# Side-chain edits in a minibinder against an M67 family metallopeptidase

Target, from an Alphaproteobacteria bacterium: MTVSAVSLAAADLAALARAAEETFPDEACAILEGTVTGTVVQVERVHLAPNVAADRRLAFEVDPRVLLRLHRELRGTPRDIVGVWHSHPDGNATPSATDFARTYDPSLAWIITGVTGAGATASRAFRVDSVAFAEVALTERRS

Starting 64-residue minibinder: MEKLEYSIDEVIDFAIILLERGFPRNDIRSLGRLLYENFGEKTLEVMKEKGSKEQFERFIEIMQ

Predicted complex (target, then binder):
């Protein structure tokens, strides 16, 4: 199965944009919880996480306590960790070379929000395949 | 408040899941740092016992 789109509530996307603005000029990050329906990743909850990277302006590392908590809480439920969100303080919602990972899970979604001193800009969604990130549709739900 | 409420086995099992799923290198590194902070060198012993050779070598590479 290859991810074709990522869907999340408009309120969640707004909260992520605000988190990006509040964290600027550092990168902000979050873990995406949800389900997969066909080829669409359905984000149902967003979990803002402290960025514990050594240089937070240039990189992000999700506080692993958030990942551990979710792993334990979601065990035995139909929901899972389905993706990662982070902000780019250069305003460019494009994956960087430093975000690069050679191993991939095609069901794992990525959302990136560009942000500058003037505020959040675009948000874009991606899947990871064997060689690169590929952009996918990002849709907002009203519920 | 920095006391970890998880056993080393639980955290290593989760680290192996992240390796299998291809989570970002930085997420695995952050979890590895948490493991070292709470369990020290036992981290490598348990990872070697529970993970495949490939998973162990990849974990080492990620941690440096």
């Amino acid at each position: 199965m290859t991810v074709s789109a990522v869907s999340l509530a408009a309120a969640d996307l707004a909260a992520l944009a605000r988190a990006a603005e509040e964290t600027f000029p550092d990168e902000a990050c979050a873990i995406l919880e949800g389900t997969v329906t066909g080829t669409v990743v359905q984000v149902e909850r967003v979990h803002l996480a402290p960025n514990v990277a050594a240089d937070r302006r240039l990189a992000f590392e999700v506080d692993p306590r958030v990942l551990l908590r979710l792993h334990r809480e979601l065990r035995g439920t139909p929901r899972d960790i389905v993706g990662v969100w982070h902000s780019h303080p250069d305003g460019n919602a494009t994956p960087s070379a430093t975000d690069f990972a050679r191993t991939y899970d095609p069901s794992l979604a990525w959302i990136i929000t560009g942000v500058t001193g003037a505020g959040a800009t675009a948000s874009r969604a991606f899947r990871v395949d064997s060689v690169a990130f590929a952009e996918v549709a990002l849709t907002e739900r009203r519920s | 408040m920095e006391k970890l409420e998880y056993s080393i086995d639980e955290v290593i099992d989760f680290a192996i899941i992240l390796l299998e799923r291809g989570f970002p290198r930085n997420d695995i590194r952050s979890l590895g740092r948490l493991l070292y902070e709470n369990f020290g060198e036992k981290t490598l012993e348990v990872m070697k016992e529970k993970g495949s050779k490939e998973q162990f070598e990849r974990f080492i590479e990620i941690m440096q």

Two binder helices and their connecting loop cover the site. They meet a target helix bearing hydrophobic P64, L67 and L68 and basic R65 and R72, along with nearby E61, D80, I81, D105 and L108.

All structures and binding outcomes here are computed, and none is measured. Each round edits the parent, the best design up to that point.

## 1. R21→P and L31→Y

Binder R21 forms a salt bridge with target D80 and backbone hydrogen bonds with I81 and D105, while binder L31 rests on target P64 and L68. Together the edits greatly reduce predicted binding and are dropped. No reliable pose emerges. Proline may disturb the first helix, or tyrosine may crowd the interface.

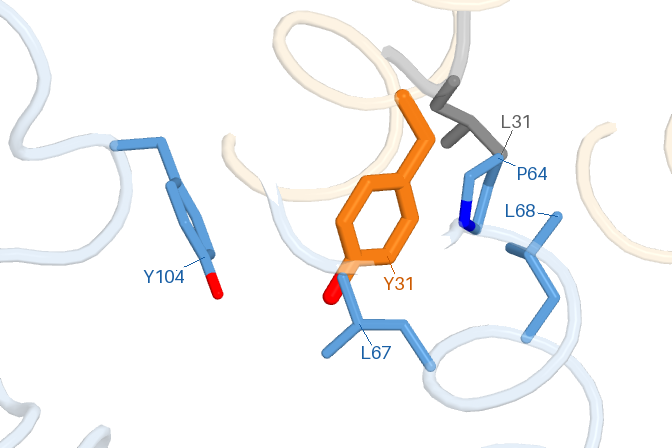
L31→Y near target P64, L67 and L68, with the old side chain gray, the new one orange and target residues blue. These views use one predicted model apiece and draw its polar contacts as dashes; the text goes by what most predictions agree on, which may be fewer bonds.

## 2. P24→F

In the binder's loop, P24 lies against target W110. The variant ranks worse and is discarded. Phenylalanine meets target T103 instead, and binder R21 loses its hydrogen bond to the I81 backbone, suggesting that proline helps shape the loop.

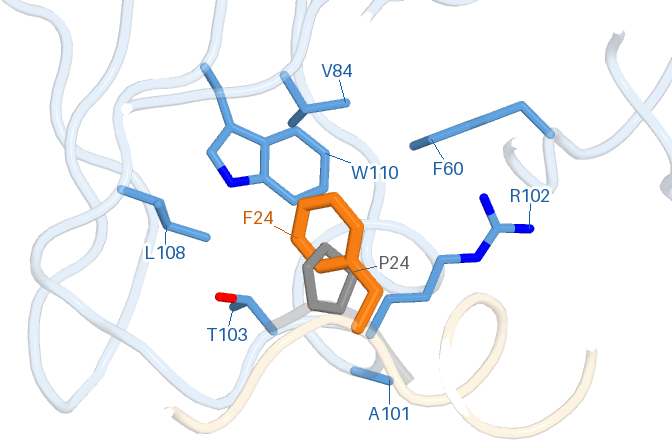
P24→F with target T103, L108 and W110.

## 3. G22→I

Binder G22, in the same loop, grazes target T103, Y104 and D105. Predicted binding is reduced, so glycine stays. Isoleucine only brushes Y104 and D105; the contacts explain little, though the turn may need glycine's backbone freedom.

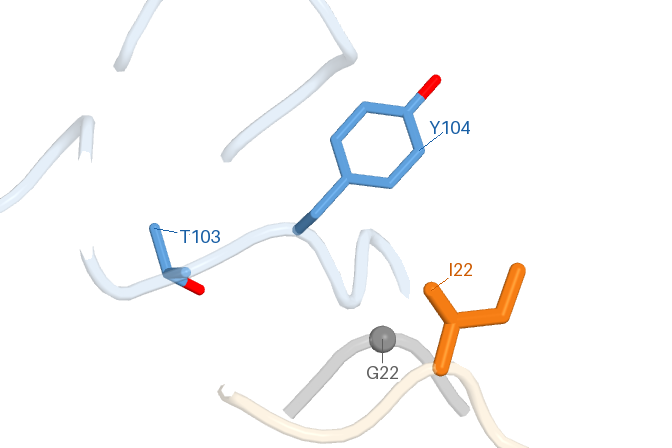
G22→I beside target T103 and Y104.

## 4. D27→W

Binder D27, in the second helix, contacts target L67. Tryptophan ranks higher and enters the parent. It reaches target I31, V62, L67, I81 and V84, while binder P24 gains contact with L108. A large ring probably suits this hydrophobic pocket better than a small, charged carboxylate.

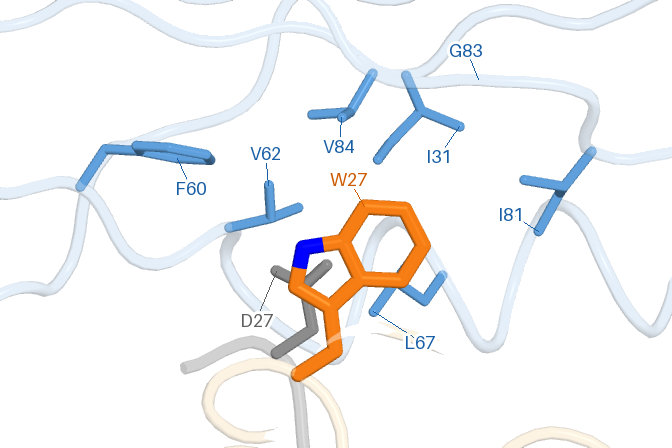
D27→W among target I31, V62, L67, I81 and V84.

## 5. E10→K

From the first helix, binder E10 forms salt bridges with target R72 and R75. The edit is predicted to diminish binding and is rejected. Lysine puts a positive charge near R72, likely turning attraction into repulsion.

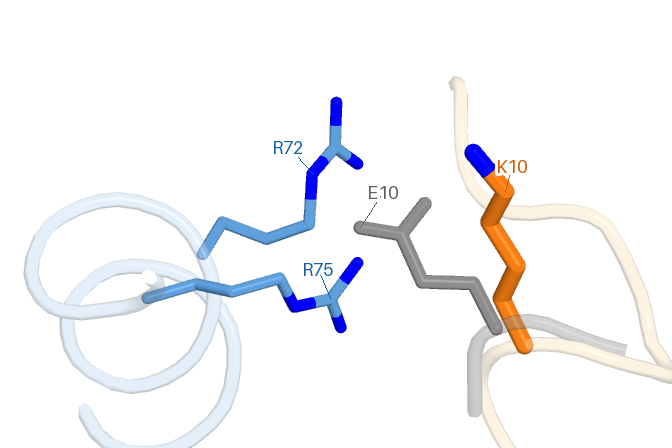
E10→K with target R72 and R75.

## 6. E2→L and L34→A

Near the binder's N terminus, E2 grazes target R65; in its second helix, L34 lies against target P64 and R65. The pair ranks lower, and neither edit is kept. L2 remains peripheral, and A34 scarcely reaches P64. Lost hydrophobic contact is a plausible cause, but the edits are not tested separately.

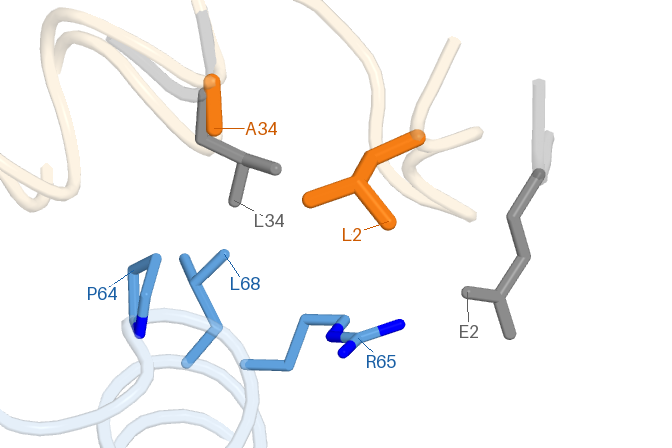
L34→A and E2→L, with target P64, R65 and L68.

## 7. R25→L

Binder R25, early in the second helix, leans on target A101 and R102. Predicted binding is essentially unchanged, and the parent stands. Leucine only skims A101, so arginine's contacts here appear to contribute little.

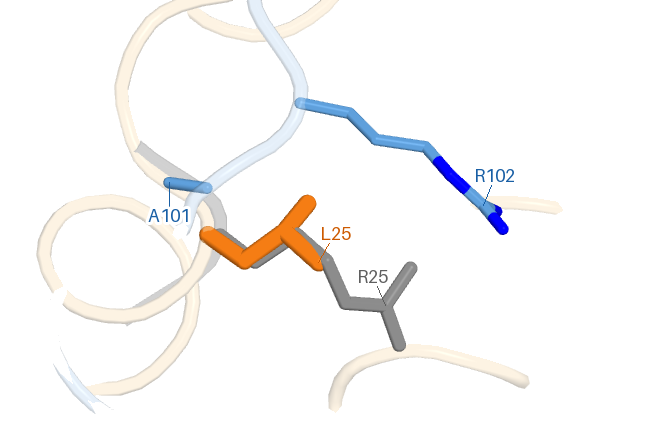
R25→L near target A101 and R102.

## 8. F23→R

The binder's loop residue F23 sits against target I81 and L108. With arginine, predicted binding is greatly improved, and this becomes the parent. R23 forms salt bridges with target D80 and D105 and a hydrogen bond to the I81 backbone. Its long, positive side chain apparently satisfies polar groups that phenylalanine cannot.

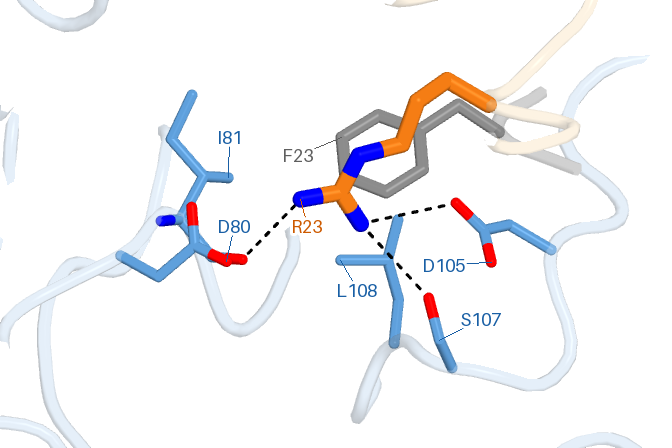
F23→R with target D80, I81, D105 and L108.

## 9. L31→K

Binder L31 covers target P64 and L68 from the second helix. Lysine ranks far lower and is not retained. The complex cannot be placed with confidence, but a charge against this nonpolar surface is probably costly. The tyrosine-containing variant of round 1 also ranks poorly, consistent with a preference for leucine's size and character.

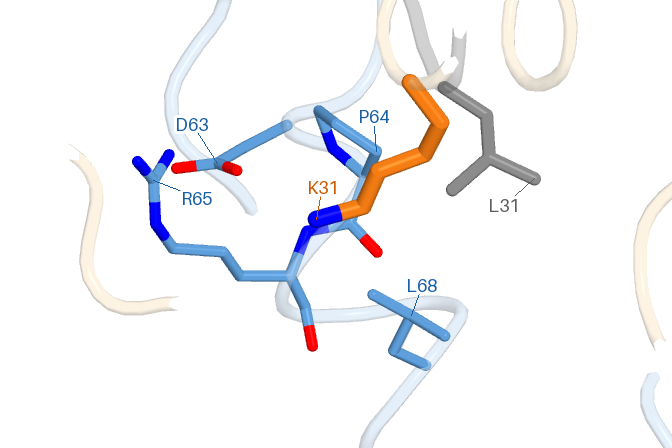
L31→K laid onto the earlier design's pose, with target P64, R65 and L68.

## 10. W27→D

In the parent, binder W27 nestles among target I31, L67, I81 and L108. Restoring aspartate sharply reduces predicted binding, so tryptophan remains. Only the L67 contact survives, supporting the idea that this pocket needs hydrophobic bulk even with binder R23 present.

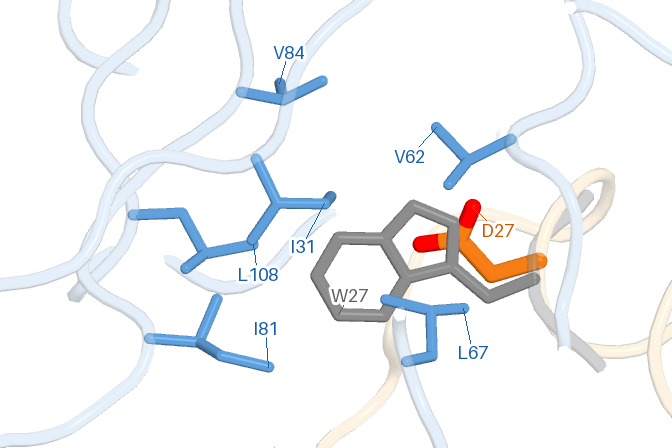
W27→D among target I31, L67, I81 and L108.

## 11. E2→K and N26→Q

Binder E2 has no persistent target contact, while N26, in the second helix, hydrogen-bonds to the backbone of target F60. The pair is predicted to boost binding, and both edits carry forward.

K2 likewise makes no lasting contact. Q26 keeps the F60 bond, touches target E61 and R102, and forms a backbone-to-backbone hydrogen bond with R102. Elsewhere, binder Y6 gains a hydrogen bond to the target R69 backbone, and binder L31 leaves P64. Glutamine's extra reach may help, although neither edit can be credited alone.

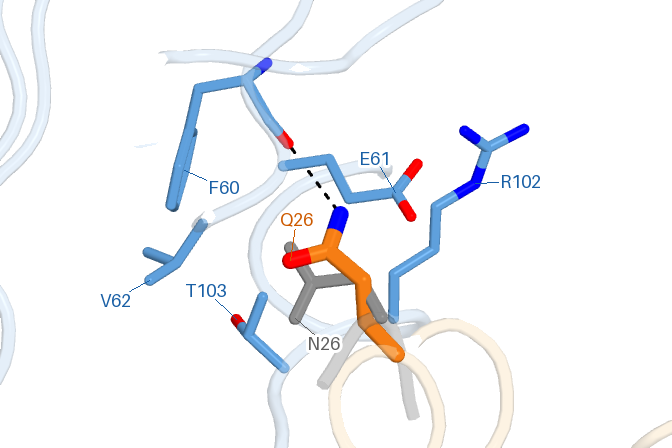
N26→Q with target F60, E61 and R102.

## 12. R23→W and W27→D

Binder R23 pairs with target D80 and D105 and hydrogen-bonds to S107 and the I81 backbone; binder W27 occupies the hydrophobic pocket. This variant ranks far worse and is set aside. W23 lies on target I81 and L108, and D27 touches only L67. Binder R21 picks up bonds to I81 and D105, evidently without compensating. Since W27→D alone causes a large drop, the effect of W23 is unresolved.

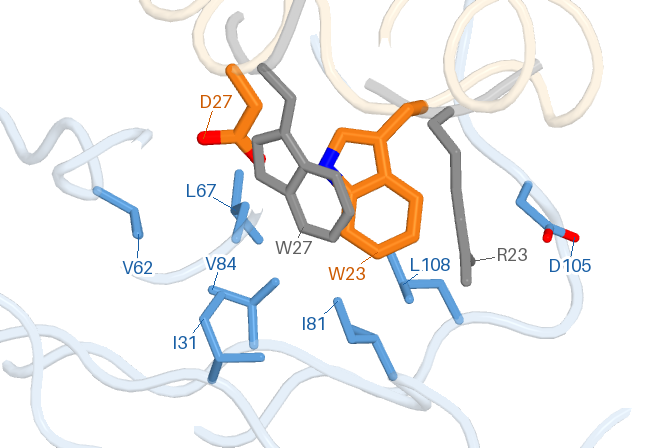
R23→W and W27→D with target I31, L67, I81, D105 and L108.

## 13. L34→I

Binder L34 contacts target P64 and R65. The isomer ranks about level with the parent, which is kept. I34 holds P64 but not R65, and binder L31 regains P64. Either branched side chain seems adequate here.

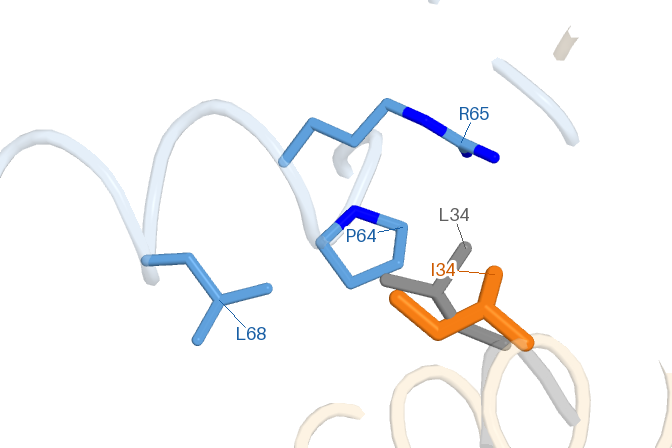
L34→I beside target P64, R65 and L68.

## 14. Y6→E

Binder Y6, before the first helix, rests on target L68 and R72 and hydrogen-bonds to the R69 backbone. Predicted binding hardly moves, and tyrosine stays. Glutamate still touches L68 and R72 and adds a salt bridge to R72. The R69 bond disappears, and binder V11 and L31 lose L68 while L31 regains P64, so gains and losses may cancel.

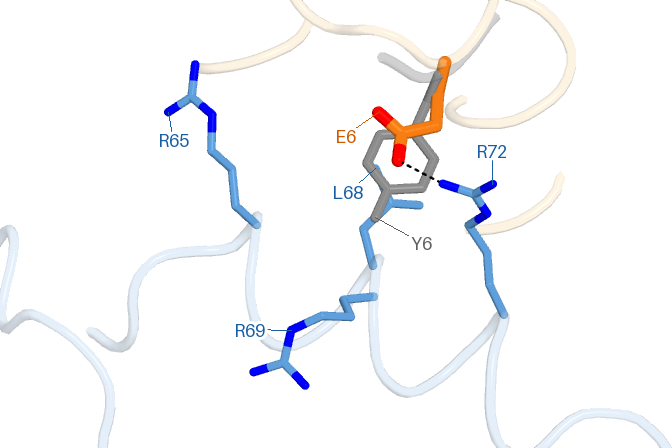
Y6→E with target L68, R69 and R72.

## 15. R23→F

Binder R23 links target D80, D105, S107 and the I81 backbone. Returning to phenylalanine ranks worse, leaving the parent in place. F23 contacts only target L108, binder Q26 loses its backbone bond to R102, and binder R25 sits near that like-charged target residue. As in round 8, charge pairing appears more valuable here than aromatic contact.

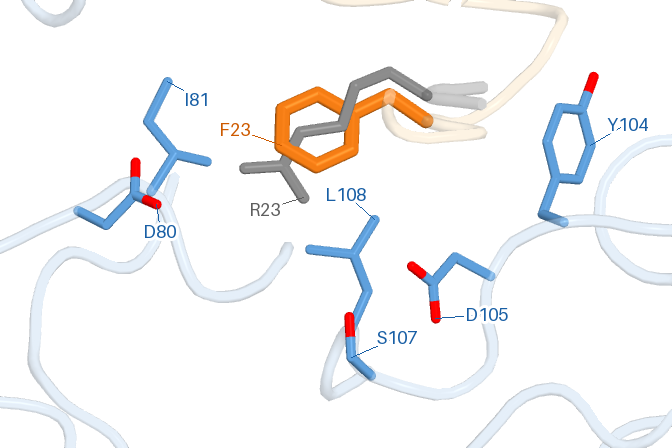
R23→F with target D80, D105, S107 and L108.

## 16. R23→T

Threonine replaces binder R23, the partner of target D80, I81, D105 and S107. Predicted binding is reduced, and arginine is retained. T23 just brushes D105, and binder Q26 again loses its backbone bond to target R102. Polarity alone seems insufficient without arginine's length and charge.

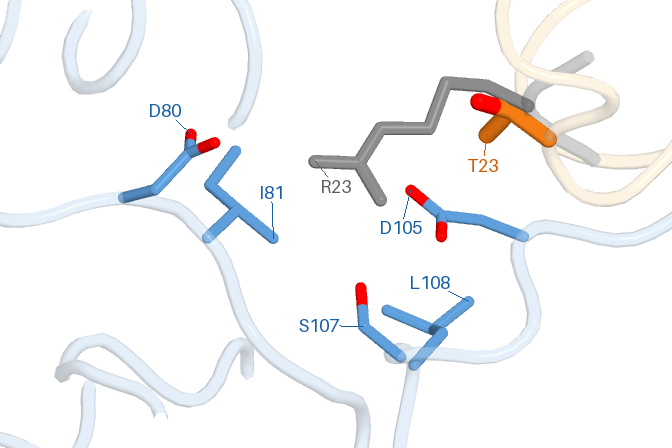
R23→T with target D80, I81, D105 and S107.

## 17. E5→D

Binder E5, in the N-terminal loop, makes glancing contact with target R72. Aspartate leaves predicted binding about the same and is not adopted. A hydrogen bond involving the backbone now links it to R72, with no evident benefit.

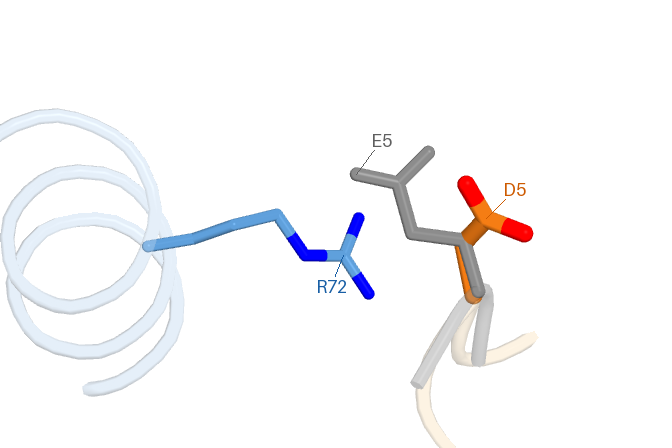
E5→D near target R72.

## What the predictions favor

The best design carries E2→K, F23→R, N26→Q and D27→W. It ranks far higher than the start and has a confidently predicted interface.

Final sequence: MKKLEYSIDEVIDFAIILLERGRPRQWIRSLGRLLYENFGEKTLEVMKEKGSKEQFERFIEIMQ

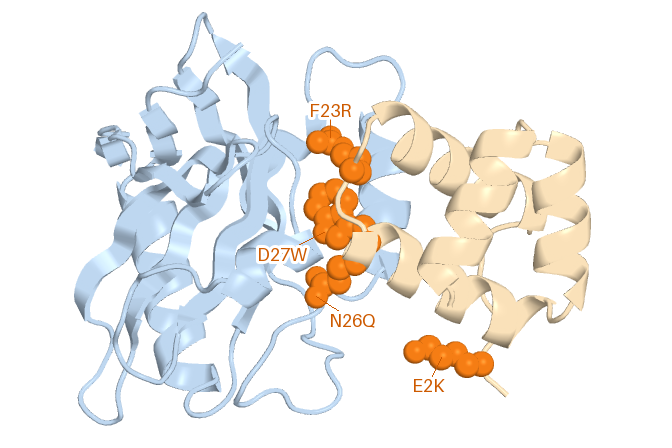
The whole final complex, with the target pale blue, the binder pale orange and side chains that differ from the start as orange spheres.

The predictions favor two anchors: a large hydrophobic ring at binder position 27, in the pocket of target I31, L67, I81 and L108, and arginine at binder position 23, between target D80 and D105. Along the target helix, they favor an acid at binder position 10 facing R72 and leucine at position 31 against L68. Binder V11 and F14 add hydrophobic cover and R33 pairs with target E61, though these three are untested.

Binder position 34 accepts leucine or isoleucine, and positions 5, 6 and 25 tolerate the substitutions tried. Glutamine at 26 is favored only in combination with K2. The models argue against lysine at binder positions 10 or 31, aspartate at 27, phenylalanine or threonine at 23, and bulky replacements for the loop's G22 and P24.